Tuning a minibinder against a four helix bundle protein

The starting design was a 63-residue minibinder with three helices, set against a helical face of a four helix bundle protein from Bacteroidota.

Target: MAKENIVRDKSFKFSVRVVKLYQYLQAQKKEFVLSKQLLRSGTSVGAMVREAEHAETKVDFKHKMGIAQKEINETIYWLELLKETDYLTHEQFESICLDATEIIKLYYLYHKNHQNKHQSKQWLITVNGQ

Starting binder: DKIKDRIISLLLRFLSDLFFDDGDDYSQEELIDILEEKIKEALGEDEPNLRDIVEEFIKEVYS

The predicted pose of the binder on its target:
């Protein structure tokens, strides 16, 4: 089973989930401001990881993944604010945050080679914010 | 597939821009038509699977 297909599938499903969450907030919760910010940052994660797939150099890959990490941090910020203002439950917040961090972990693991294996583990620790 | 990854990246950026600017006022068919046109222009080339890729994403969103 190609790991490439798993990463692309999860990225696709995460992007779909972000858009569905935006639509839920709009239609069911009548939230029109924070949801737009969530949409922008969350879809940018999916777009950037797809762009990083075709990075020409390791430096370019790290740069694009750094941007994706910044967009994940912003997405978590909007999700947390939506949770704290009672637009999302704690369970909804945690589930989406787990999806976002999983994409970054899998993407680093997929793209590592022998020399990047230990470096990729260090990046995953940093991405998790622990 | 490099071209599919580029299509999806463009799709996500154009969709986000449309909803950010206009909200979710589009029908599924309207979204598909608009996104296909915008992505086709951005690619600058004909991709026979373009509409199928856009339809797959949009239909999954509305499933």

Every structure and every verdict on binding here came from computation, with nothing measured. Helix 1 ran along the target: D5 and R13 made salt bridges, L12 lay over the target's G46 and A47, and S16 hydrogen-bonded to the target's T43. Helix 3 covered the target's F12, V16 and V19. Mutations below are always in the binder.

Round 1. We began with L12F+Q28P+D52S. L12 had rested on the target's S15, T43, G46 and A47, while Q28 and D52 had no lasting target contacts. The combination appeared to impair predicted binding severely. No reliable pose emerged. Proline may have disrupted helix 2, or the ring may have crowded the interface, but the effects could not be separated.

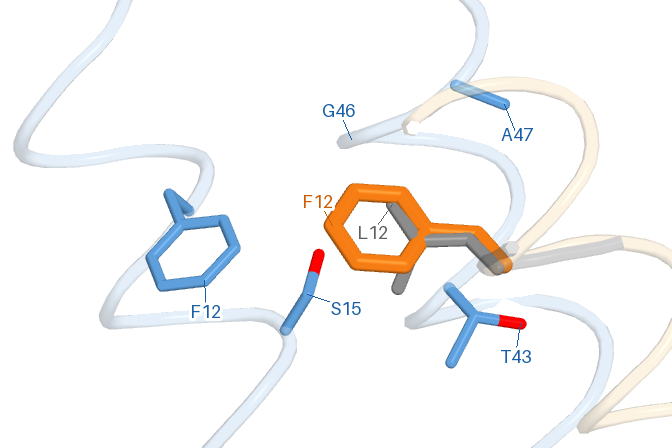
L12F near target F12, S15, T43, G46 and A47, with the old side chain gray, the new one orange and target residues blue. In every panel, a dashed line is a polar contact in that particular model; the text follows the consensus of the predictions, so the two can differ.

Round 2. Next came S9A+F19L+F20I. S9 had hydrogen-bonded to the target's A47 and E51, F19 had touched its Y22 and L39, and F20 its K36. This form was predicted to grip more tightly and became the best design so far. A9 still touched A47, L19 kept the old contacts, and I20 added the target's L39. Smaller hydrophobic side chains may have seated better, and the serine's hydrogen bonds seemed dispensable.

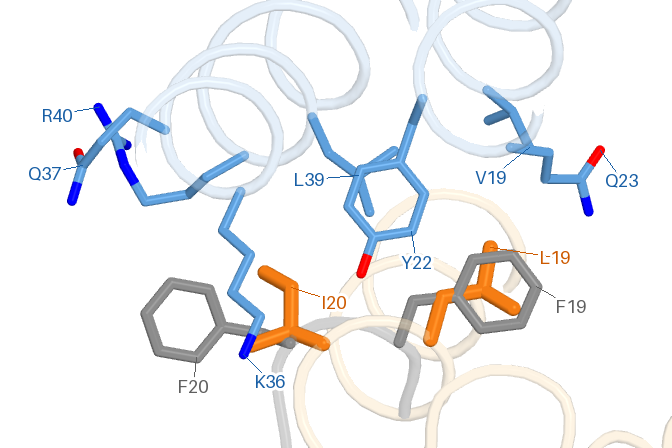
F19L and F20I beside target Y22, K36 and L39.

Round 3. R13I+L19N+I20A replaced an arginine paired with the target's E51 and two residues touching its L39. So here was the deal: predicted binding was far worse. The model could not place the binder with confidence, perhaps because a salt bridge and much hydrophobic surface went at once.

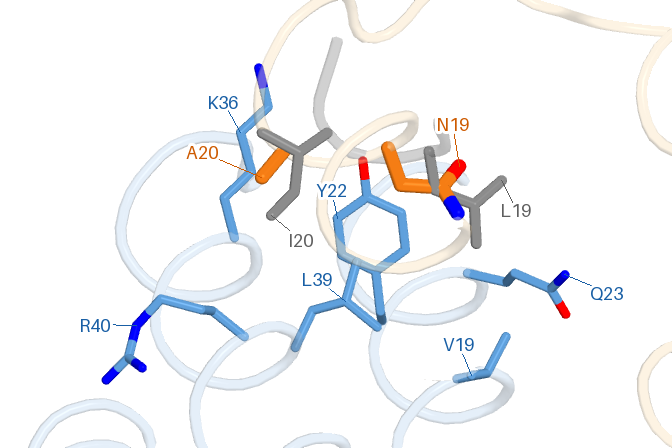
L19N and I20A with target Y22, K36 and L39.

Round 4. In K2R+I8L+L15E, K2 had touched the target's H54, I8 its F12 and R50, and L15 had grazed its V19. This was likely a much poorer binder than the best design so far, and its position was uncertain. Two swaps were conservative, so suspicion fell on the glutamate, a charge introduced beside a hydrophobic patch.

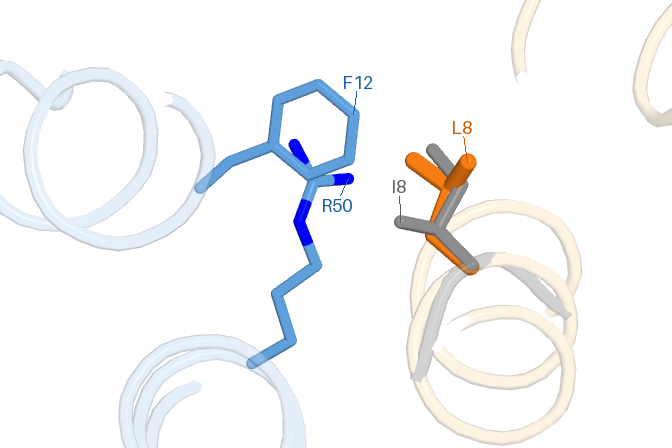
I8L, overlaid on the earlier pose, with target F12 and R50.

Round 5. R13L+S16N+L19Y changed the salt bridge to the target's E51, the serine bonded to its T43, and the leucine against its Y22 and L39. These mutations appeared to weaken predicted binding greatly. No convincing complex formed. Lost charge pairing, a bulkier residue at 16 or the tyrosine's hydroxyl could each have contributed.

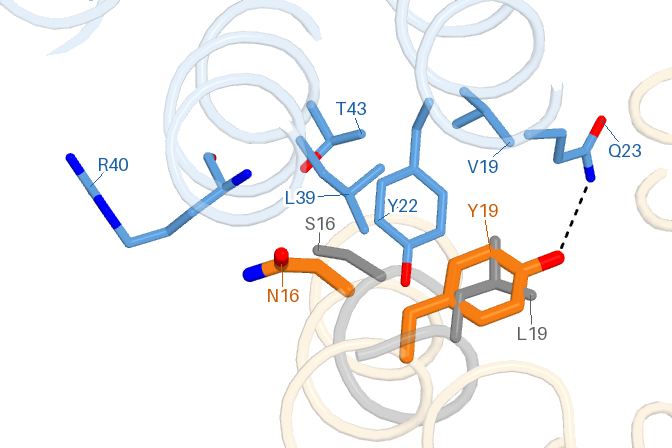
L19Y and S16N near target Y22, L39 and T43.

Round 6. In D24L+A42E+V61A, neither D24 nor A42 had held a steady target contact, and V61 had leaned on the target's V16 and V19. This form gripped more tightly in the model, and all three mutations were carried forward. L24 now lay against the target's Y22, Q23 and Q26. A61 kept V19 and made a backbone hydrogen bond to Q23, while E42 stayed out of the interface. The new surface covered by the loop leucine was a plausible source of the gain.

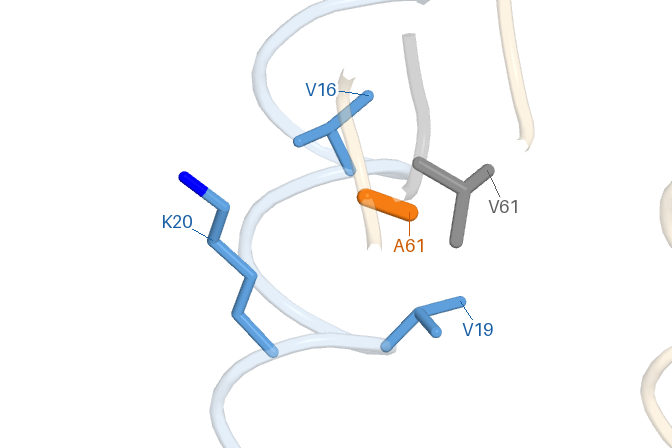
V61A beside target V16, V19 and K20.

Round 7. Then came L12F+Y26F+Y62F. L12 had covered the target's S15, G46 and A47, Y62 had touched its Q23, and Y26 had no steady partner. The upshot was worse predicted binding. The new ring at 12 added the target's F12, V16 and T43, and F62 kept Q23, but binder F57 lost the target's S15, V16 and V19. Extra bulk may have displaced helix 3. Because a pose survived, L12F alone probably did not explain round 1.

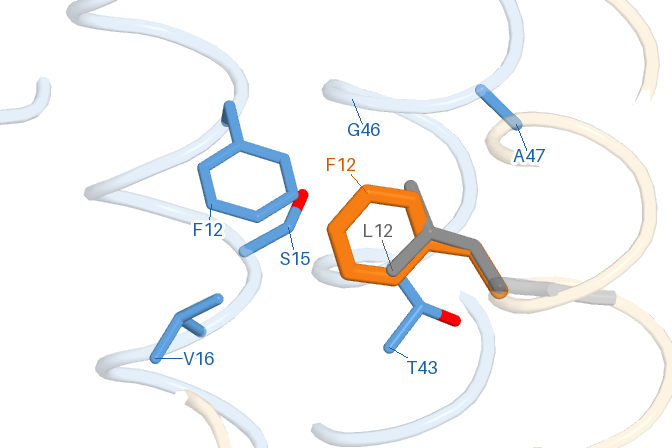
L12F among target F12, S15, V16, T43, G46 and A47.

Round 8. With D1L+D5N+L12N, we changed D1, which had brushed the target's R8 and H54; D5, salt-bridged to its R8 and R50; and L12, over its G46 and A47. The result was likely a far weaker binder, with no dependable pose. Asparagine could neither pair charges at 5 nor supply a hydrophobic surface at 12, and either loss might have mattered.

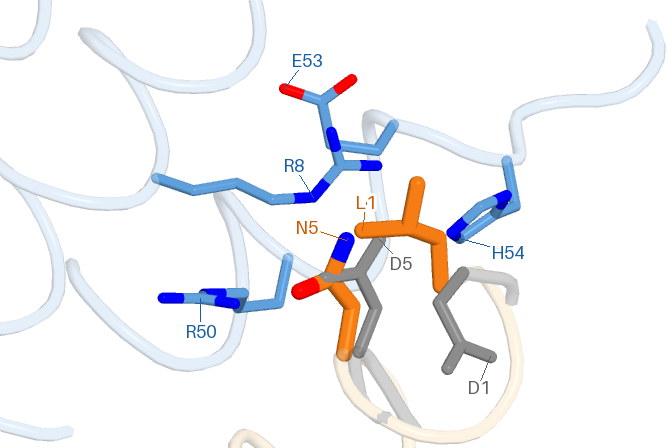
D5N and D1L, overlaid on the earlier pose, with target R8, R50 and H54.

Round 9. In I20M+E37K+E60A, I20 had met the target's K36, L39 and R40, E60 its F12 and V16, and E37 nothing consistently. The set appeared to impair predicted binding. M20 kept those neighbours, and binder D22 even gained a salt bridge to K36. But A60 no longer reached the target's F12, and binder L24 lost Q23. Uncovering that aromatic ring may have been the cost.

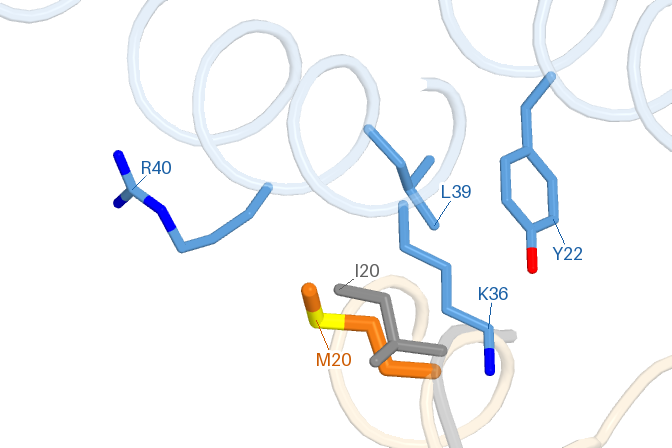
I20M beside target K36, L39 and R40.

Round 10. L19G+F57M+A61S altered the leucine on the target's Y22 and L39, the ring spanning its F12, S15, V16 and V19, and the alanine by its V19. This form had a far looser predicted grip, and no clear placement. Glycine removed a side chain and favors helices poorly, which may have compounded the changes in helix 3.

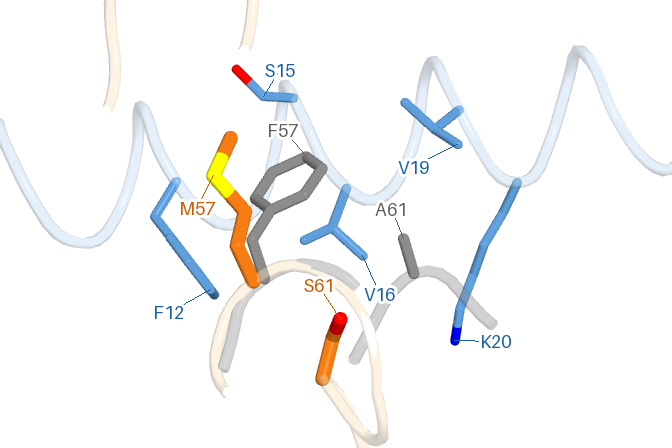
F57M and A61S, overlaid on the earlier pose, with target F12, V16 and V19.

Round 11. R13Y+L19P+E60R replaced residues that had met the target's E51, its Y22 and L39, and its F12 and V16, respectively. Here the story was much worse predicted binding. The pose was unresolved. Proline lacks the backbone hydrogen a helix needs and may have distorted helix 1, while the salt bridge at 13 was again removed.

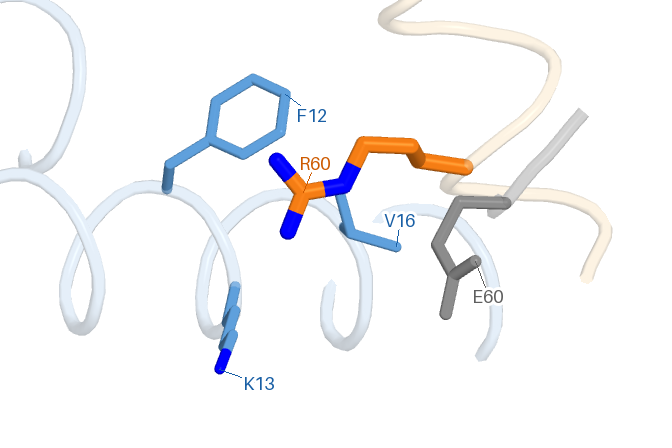
E60R near target F12, K13 and V16.

Round 12. In D1E+G23K+F57M, D1 had skimmed the target's R8 and H54, G23 its Y22 and Q26, and F57 had covered its hydrophobic patch around V16. This was likely a much poorer binder than the best design so far. M57 kept most contacts but lost the target's V19, and binder L24 let go of Y22, Q23 and Q26. Glycine may have permitted a loop shape that lysine resisted.

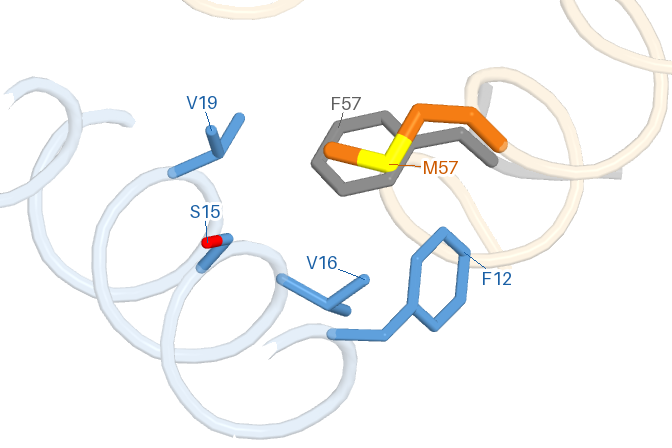
F57M with target F12, S15, V16 and V19.

Round 13. For D22N+E60F+Y62F, D22 had no regular partner, E60 had lain on the target's F12 and V16, and Y62 on its Q23. These mutations appeared to improve predicted binding, giving a new best design so far. F60 covered the same pair and added a backbone hydrogen bond to the target's K20. F62 kept Q23, and N22 made no steady contact. Helix 1 gained contacts with the target's F12 and V19, though binder F57 retained only F12. An aromatic ring probably suited this patch better than a carboxylate.

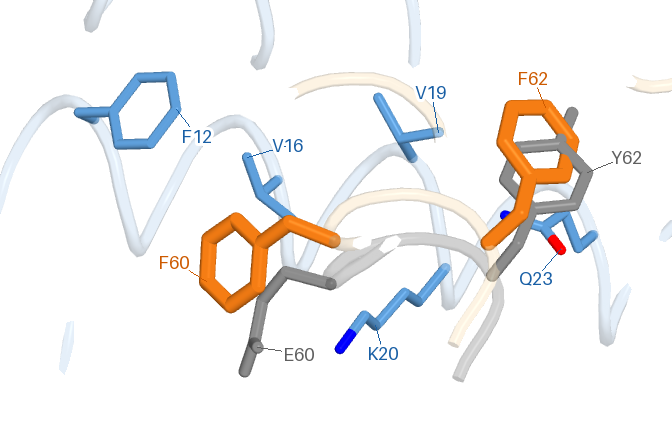
E60F and Y62F with target F12, V16, K20 and Q23.

Round 14. In L19F+A61G+F62L, L19 had touched the target's Y22 and L39, while A61 and F62 had engaged its Q23. This form was predicted to hold on far less tightly. F19 traded L39 for the target's V19 and Q23, L62 moved to V19, and G61 bonded to K20. Binder F60 lost the target's F12 and V16. Phenylalanine had been tolerated at 19 in the starting design, so a loosened end of helix 3 may have shared the blame.

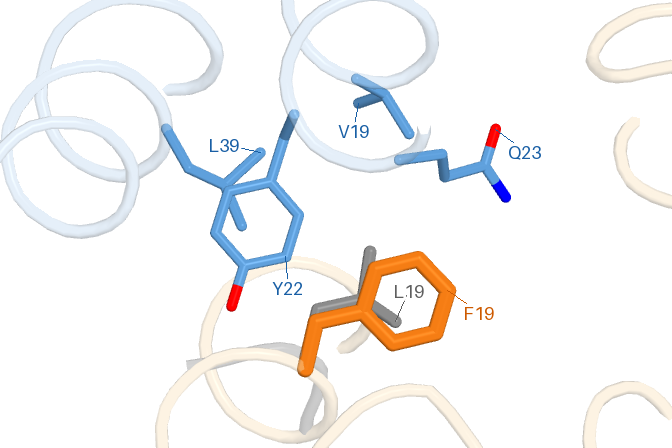
L19F beside target V19, Y22, Q23 and L39.

Round 15. D5M+A9K+A61S changed the aspartate engaging the target's R50 and H54, the alanine against its A47 and E51, and the alanine bonded to its Q23. The deal this time was far worse predicted binding, without a trustworthy pose. Methionine gave up a salt bridge, and lysine may have been too large where alanine and serine had fitted.

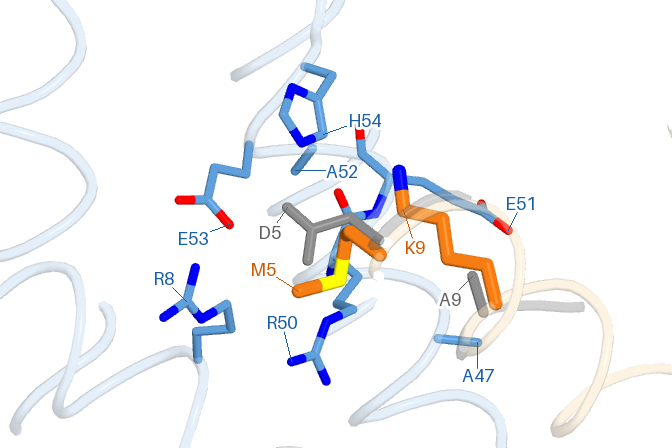
D5M and A9K, overlaid on the earlier pose, with target A47, R50, E51 and H54.

Round 16. In L12M+L15E+I20S, L12 had met the target's F12, S15, G46 and A47, L15 its V19, and I20 its K36 and R40. This was likely a much weaker binder, and no firm placement was found. As in round 4, glutamate at 15 accompanied the collapse, although the small, polar serine at 20 could also have hurt.

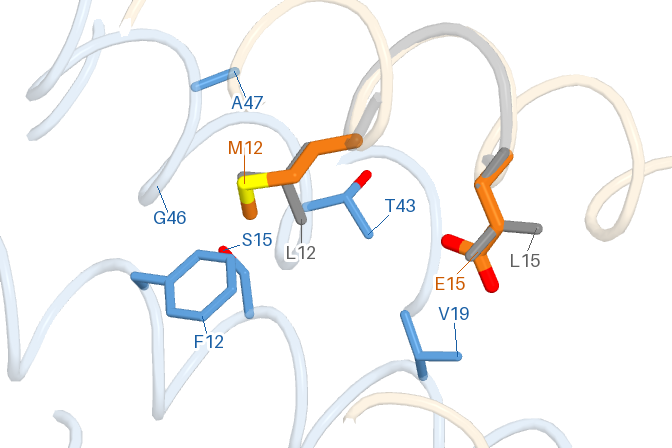
L12M and L15E, overlaid on the earlier pose, with target F12, V19, G46 and A47.

The best design overall came from round 13 and carried S9A+F19L+F20I+D22N+D24L+A42E+E60F+V61A+Y62F. Its interface was modelled with confidence, and it was predicted to bind far better than the start.

Final binder: DKIKDRIIALLLRFLSDLLIDNGLDYSQEELIDILEEKIKEELGEDEPNLRDIVEEFIKFAFS

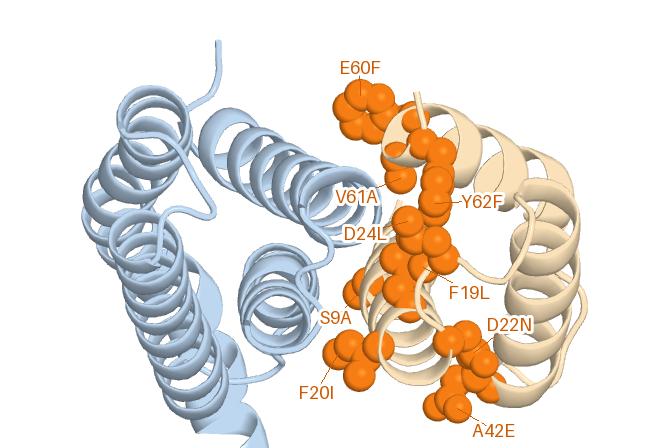
The final complex, with the target pale blue, the binder pale orange and side chains that differ from the start as orange spheres.

So what did this target want? Mutations always came in groups, so each preference remained an inference. On helix 1, the predictions favored charged partners: binder D5 for the target's R50 and R13 for its E51. They favored small residues at 9 and 16, facing the target's A47 and T43, and aliphatic side chains at 8, 12, 15, 19 and 20, running from its F12 and G46 to its Y22 and K36.

Beyond that helix, they favored glycine at 23 followed by a leucine against the target's Y22, Q23 and Q26. They also favored aromatic rings at 57 and 60 over the target's F12 patch, with alanine at 61 and a ring at 62 by its Q23. The changes to avoid, by these predictions, were lost salt bridges, polar or charged replacements along the hydrophobic stripe, extra bulk at 9 or 12, and proline or glycine within the helices.